The binder covered a patch of a phage protein where exposed isoleucines on neighboring strands lay among loops carrying an arginine, an aspartate, a tyrosine and several small polar residues. It was a 76-residue minibinder that laid two helices across this surface. All structures and binding effects described here were predicted by computation, and none was measured in a laboratory.

Target sequence: MIFMEGNFKNVKKLIYEGEEYTKVYAGNIQVWKKPSSFVIKPLPKNKYPDSIEESTAKWTINGVEPNKSYQVTIENVRSGIMRVSQTNLGSSDLGISGVNSGVASKNINFSSPSGMLYVTISDVYSGSPTLTIE

Starting binder: NSNLSPEEVLEQFDRKTKRLRKKYMRRRKRKVAEAKAANGPGPLSPEVIAELDRMMDEKQRQMNALIEEYERKKRQ

Backbone model:
Amino acid sequence: MIFMEGNFKNVKKLIYEGEEYTKVYAGNIQVWKKPSSFVIKPLPKNKYPDSIEESTAKWTINGVEPNKSYQVTIENVRSGIMRVSQTNLGSSDLGISGVNSGVASKNINFSSPSGMLYVTISDVYSGSPTLTIE
Amino acid sequence: NSNLSPEEVLEQFDRKTKRLRKKYMRRRKRKVAEAKAANGPGPLSPEVIAELDRMMDEKQRQMNALIEEYERKKRQ
């Protein structure tokens, strides 16, 4: 338990007994949250892939605000398996979606403190896939 | 199947999708070879292209079914 009198307005890091804390509560009220260590950026809209390799289109998105839900959508695809990850490009810890009527979509709960979101779609043999996160 | 770990469920999904991909790659290769034998090495006819498109759609329906199976097993 960290005892602090006053306010947490300008506190960027709290460490107690060698442990770093990310939130502080007074009862049921959150009175502090560790600020993000990166700049939040606008979410992509209709973004072309960073690369396409072996029929897999790939996106690495930075600046994503953590602890929020997002809808991740790939359009302009006929086929594929979409994988969404907050750990590694090509991983699927946030979910997997197929393609229906030219669209792959997945609602995710994003929590990575790095703000990095990774999206791939494999088995893409035609089309010009674009990514939107909202 | 109901006793699989999350890692095993993902591995099963990956194996099934790999097998499905190979099945449709062979079918596509066979259809293209048949078309070239019948009509020569030029561009594929619109009718053959439409059939290849239907094969892709069927493959995707089966992929989507595998994804639904994966998600169901993952929740267990």

At the start, the binder's F13, T17, M63, I67 and Y70 covered the target's I81 and I96. Around them, binder D14 paired with target R83, binder D57 with target R78, and binder R21 and K59 with target D123. Below, target residues are always labeled as such, and all others belong to the binder.

## Trial 1: D53→G

D53→G left predicted binding about the same. In helix 2, D53 had rested against target R78 and hydrogen-bonded to it through its own backbone. Glycine gave up the packing but kept the bond, which needs no side chain, so the packing seemed to matter little. The starting design remained the running best.

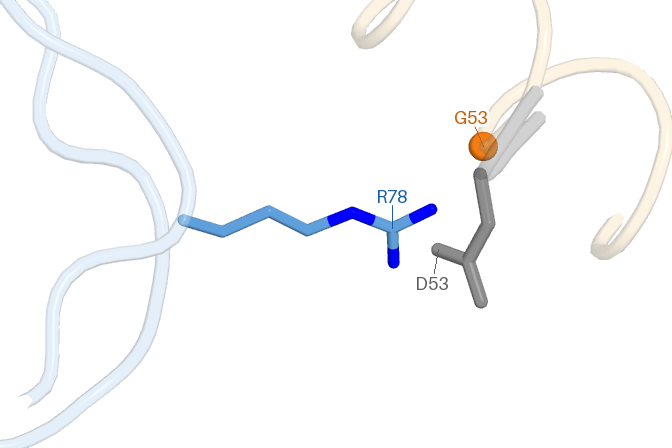
D53→G beside target R78, with the old side chain in gray, the new one in orange and target residues in blue, as in all the close-ups. The close-ups each come from a single predicted structure, whose polar contacts are dashed; a bond that most other predictions lack is treated as absent in the text.

## Trial 2: R21→E

With R21→E, the design was a far poorer predicted binder. R21, in helix 1, had packed against target D123 and formed a salt bridge with it. Glutamate turned instead to target R83 and S122, while T17 lost its contact with target I81 and N64 its bond to the backbone of target V99. Reversing the charge near an aspartate probably disturbed the wider fit by more than the new salt bridge to target R83 could repay. R21 stayed.

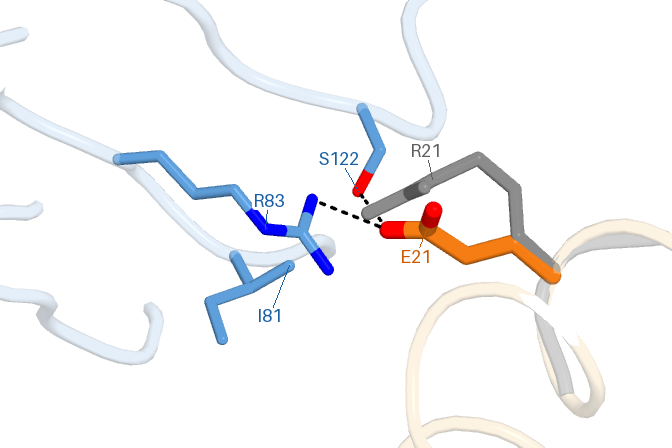
R21→E with target I81, R83 and S122, the old binder overlaid on the new pose.

## Trial 3: D53→N

No real change in affinity was predicted for D53→N, and it was not kept. Asparagine still lay against target R78, although the backbone hydrogen bond disappeared and M56 left target S79. Together with the glycine result, this suggested that the starting design depended little on the charge at position 53.

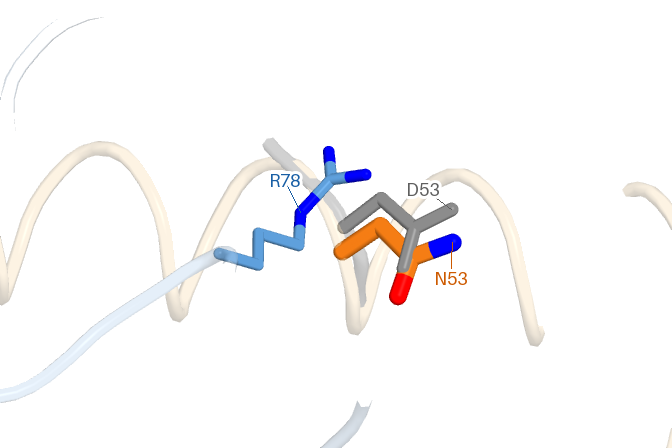
D53→N next to target R78.

## Trial 4: M56→I

M56→I was predicted to bind more tightly and became the running best. The helix 2 methionine had stretched across target R78, S79 and Y125, whereas isoleucine packed only on target R78. However, Y24, M25 and K59 now all met target Y125. A shorter side chain that was still hydrophobic may have made room for these neighbors to close around the ring.

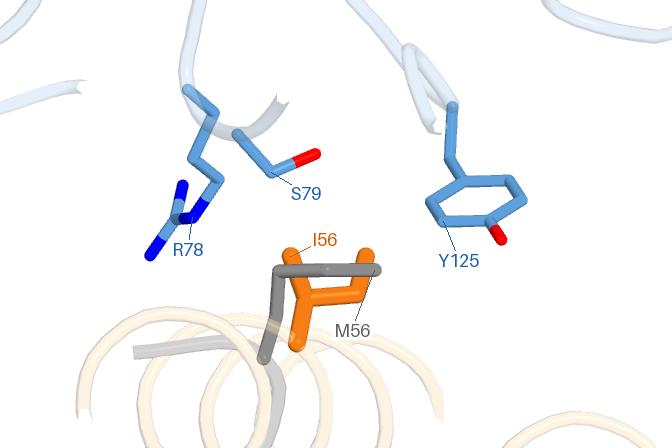
M56→I among target R78, S79 and Y125.

## Trial 5: F13→R

Predicted binding was much weaker after F13→R. The phenylalanine in helix 1 had spanned target I81 and I96. Arginine kept touching target I96 and hydrogen-bonded to target S92, but no longer covered target I81. The salt bridge from D14 to target R83 also broke. A flexible, charged side chain was presumably a poor substitute for a flat nonpolar ring over the isoleucines, and F13 was retained.

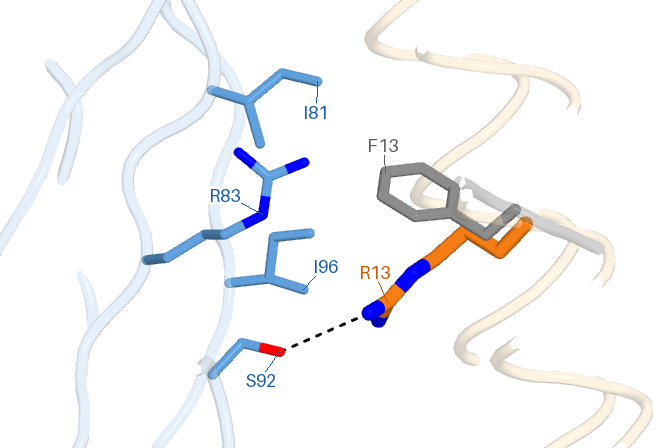
F13→R with target I81, R83, S92 and I96.

## Trial 6: D14→N

D14→N was about as good a predicted binder as the running best, which stayed unchanged. The salt bridge from this helix 1 position to target R83 became a hydrogen bond. Asparagine has nearly the shape of aspartate and can still accept a bond from arginine, which apparently sufficed.

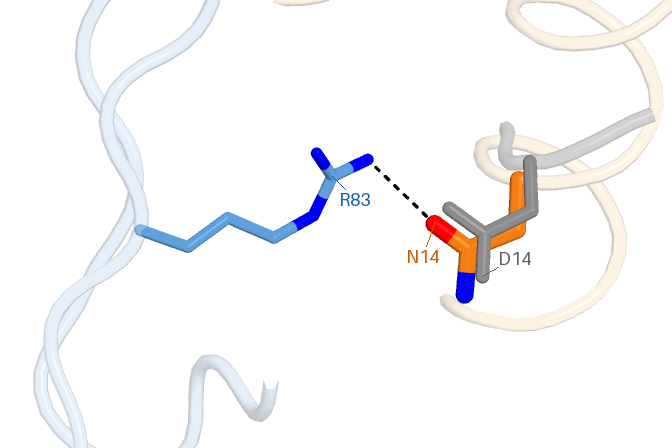
D14→N facing target R83.

## Trial 7: N64→R

N64→R was expected to reduce affinity sharply and was dropped. From helix 2, N64 had hydrogen-bonded to target N100 and the backbone of target V99. The arginine variant could not be placed on the target with confidence, so its contacts offered no explanation. Possibly the long side chain did not fit where a short amide had met the loop.

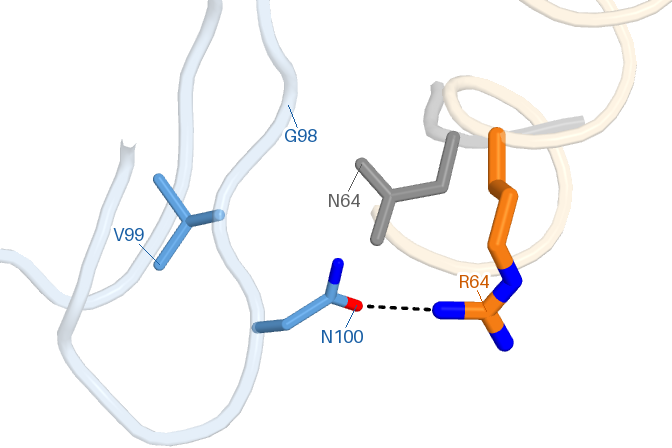
N64→R near target G98, V99 and N100.

## Trial 8: M63→N

M63→N gave a better predicted binder and was carried forward alongside I56. Methionine at this helix 2 position had simply packed on target I81. Asparagine preserved that contact and added a hydrogen bond to target D123. Nearby, I67 reached target I81 and I56 reached target Y125, while R21 stopped packing on target D123 but kept its salt bridge. A compact amide seemed well suited to this border between nonpolar and charged surface.

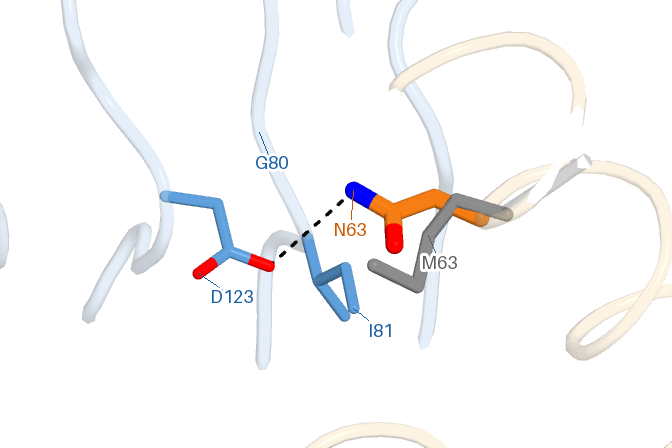
M63→N with target G80, I81 and D123.

## Trial 9: R28→I

The R28→I variant was predicted to bind more weakly and was set aside. R28, in helix 1, had made no lasting contact with the target. Isoleucine packed on target Y125, but Y24 lost its place on that ring and R21 lost its salt bridge to target D123. The new contact appeared to come at the expense of more useful ones.

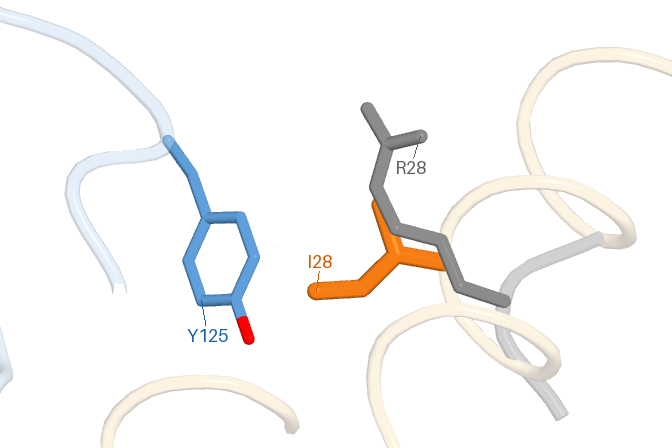
R28→I beside target Y125.

## Trial 10: Y24→V

Y24→V was expected to reduce affinity, so the tyrosine stayed. It had packed against target Y125 from helix 1, whereas valine made no consistent contact, probably because it was too short. R21 and K59 gained packing on target D123, but this did not seem to replace the contact between aromatic rings.

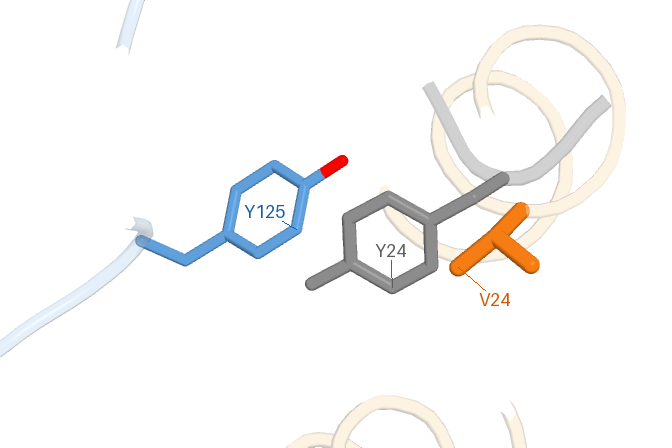
Y24→V near target Y125.

## Trial 11: L4→M

Predicted binding was essentially unchanged by L4→M, which was not adopted. Position 4 lay in a loop near the binder's N-terminus, and neither leucine nor methionine engaged the target steadily from there.

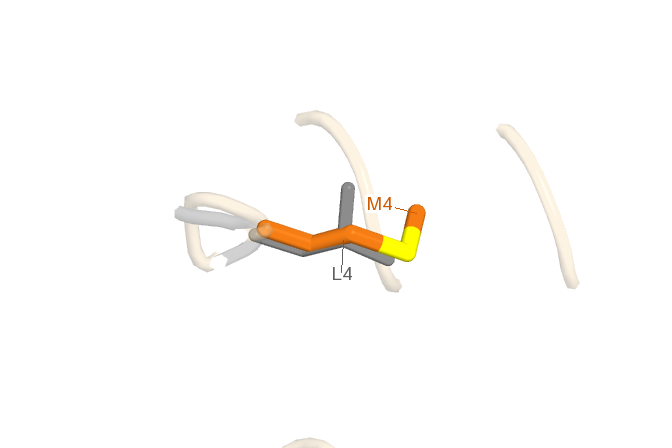
L4→M, with no target residue near enough to show.

## Trial 12: M25→E

M25→E made little difference to predicted affinity, and the running best kept its methionine. Like methionine, glutamate packed on target Y125 from helix 1, and it also hydrogen-bonded to that tyrosine. The bond may only have offset the cost of drawing a carboxylate partly out of water.

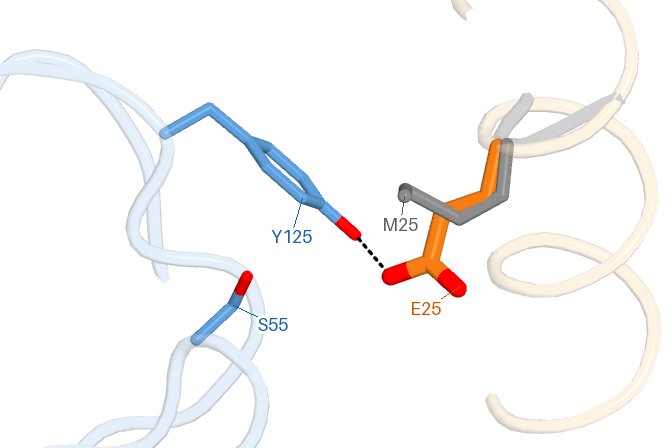
M25→E with target S55 and Y125.

## Trial 13: R30→K

R30→K was predicted to bind about as tightly as the running best and did not replace it. The substitution preserved a positive charge on helix 1, at a position where neither side chain had a regular partner on the target.

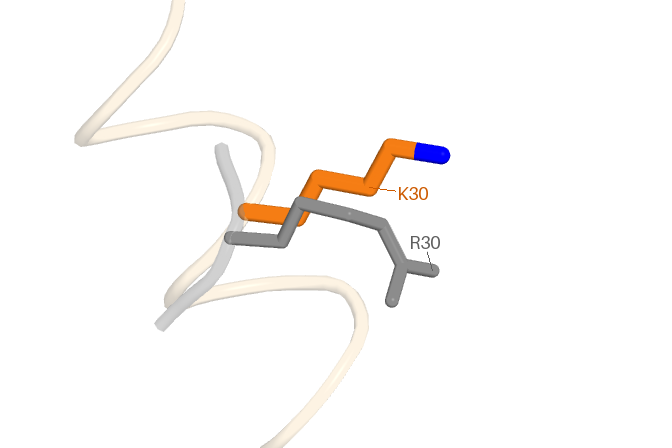
R30→K, with no target residue within drawing range.

## Trial 14: Q60→H

Predicted binding was weaker with Q60→H, and Q60 was retained. The helix 2 glutamine had nestled against target S79, G80 and V99 and hydrogen-bonded to the backbone of target G80. Histidine still touched target S79 and V99 but lost target G80 altogether. N64 also lost its bond to target N100, and R21 left its salt bridge with target D123 for the backbone of target E54. The rigid ring probably could not reach into the loop as the slender amide had.

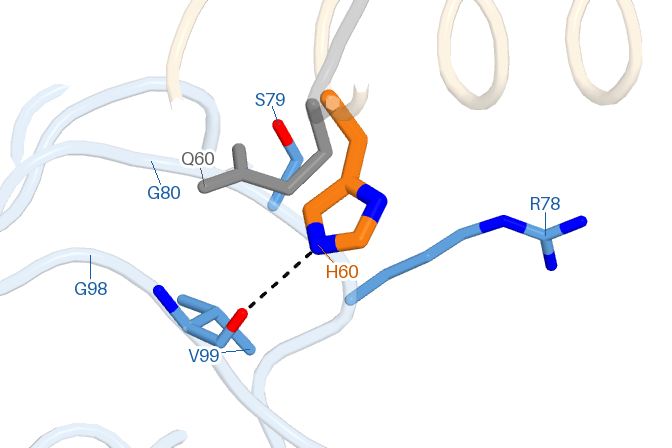
Q60→H among target R78, S79, G80, G98 and V99.

## Trial 15: L10→H

L10→H produced a poorer predicted binder and was discarded. Leucine, in helix 1, had only grazed target S92 and I96, while histidine formed a hydrogen bond to target S92. No other contact changed, so the contacts did not account for the decline. The exposed bond may have been worth less than a nonpolar side chain beside the isoleucine.

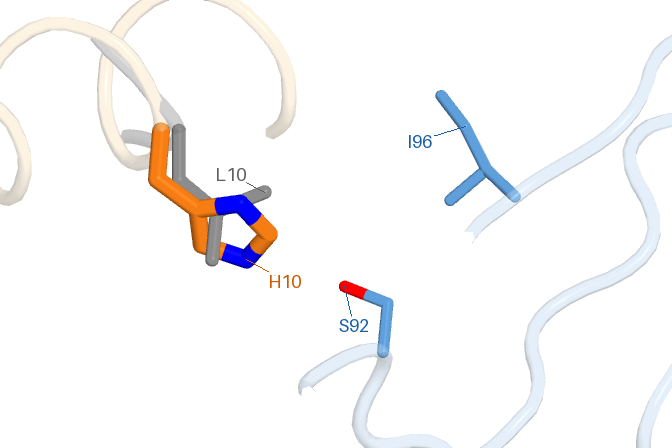
L10→H next to target S92 and I96.

## Trial 16: I67→Y

A large loss of affinity was predicted for I67→Y, which was not kept. I67 had packed on target I81 and I96 from helix 2. Tyrosine left target I81, lying against target I96 and S97 and hydrogen-bonding to the backbone of the former. Elsewhere, T17 came off target I81, Q60 stopped packing on target G80, and R21 traded its salt bridge with target D123 for bonds to target E54 and T56. The ring was probably too bulky for this spot and shifted both helices.

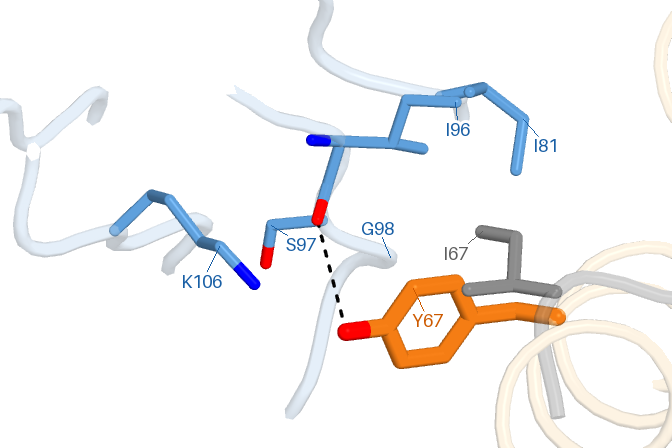
I67→Y with target I81, I96, S97, G98 and K106.

## Trial 17: N63→R

N63→R was predicted to bind more weakly, so N63 remained. Arginine still packed on target I81 and replaced the hydrogen bond to target D123 with a salt bridge. However, K59 lost its own salt bridge to that aspartate, I67 left target I81, and Q60 no longer packed on target G80. Arginine seemed to compete with K59 and crowd its neighbors. Since asparagine had also outdone methionine, a short side chain appeared to suit this position.

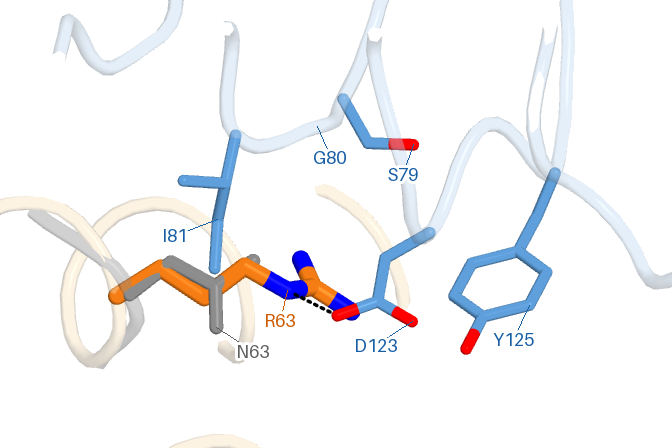
N63→R among target S79, G80, I81, D123 and Y125.

## Trial 18: I56→N

I56→N made the design a much poorer predicted binder and was rejected. Isoleucine had packed on target R78 and Y125. Asparagine abandoned that packing for a hydrogen bond to target S79, and although K59 gained a bond to target Y125, Y24 slipped off the ring. Shortness alone therefore seemed not to explain the earlier gain from isoleucine, and the position probably needed nonpolar bulk too.

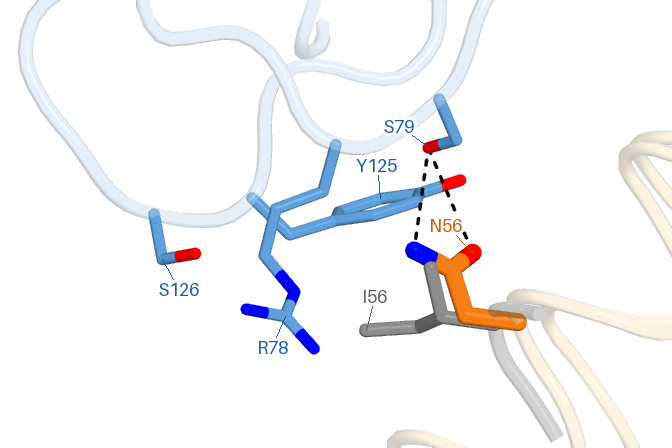
I56→N with target R78, S79, Y125 and S126.

## The final design

The best design overall carried M56→I/M63→N. It was a better predicted binder than the starting design, and its interface was modeled with confidence.

Final binder: NSNLSPEEVLEQFDRKTKRLRKKYMRRRKRKVAEAKAANGPGPLSPEVIAELDRMIDEKQRQNNALIEEYERKKRQ

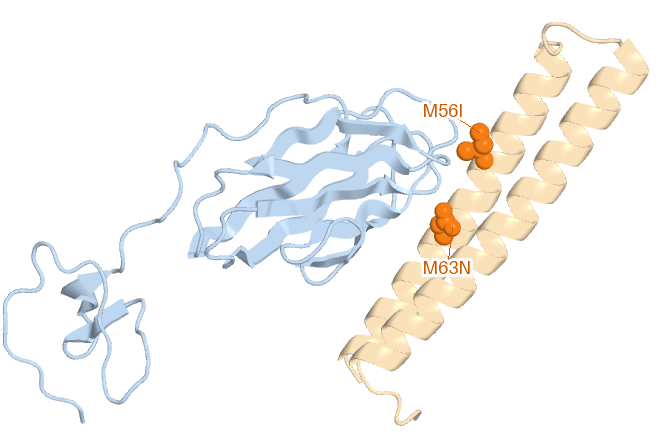
The whole final complex, with the target in pale blue, the binder in pale orange and the substituted side chains I56 and N63 as orange spheres.

## What this target wanted from a binder

The predictions favored close nonpolar cover over target I81 and I96, with an aromatic ring at binder position 13 and a modest aliphatic side chain at 67. T17 and Y70 completed that cover but were never varied. Around target Y125, they favored a branched hydrophobic residue at binder position 56, also touching target R78, and an aromatic residue at 24.

The favored polar contacts came from amides and well-placed charges. Q60 and N64 bonded to the target's loop backbone at G80 and V99, and the short N63 linked target I81 and D123. R21 and K59 supplied positive charge to target D123, while D57, also never varied, paired with target R78. Binder positions 4, 14, 25, 30 and 53 tolerated the substitutions tried.

The changes to avoid, by these predictions, were a negative charge at binder position 21, charged or polar replacements at 10, 13 and 56, a small side chain at 24, and bulkier residues at 60, 63, 64 and 67. A new contact was no guarantee of stronger predicted binding, especially when it displaced an existing one, as isoleucine at 28 and arginine at 63 appeared to do.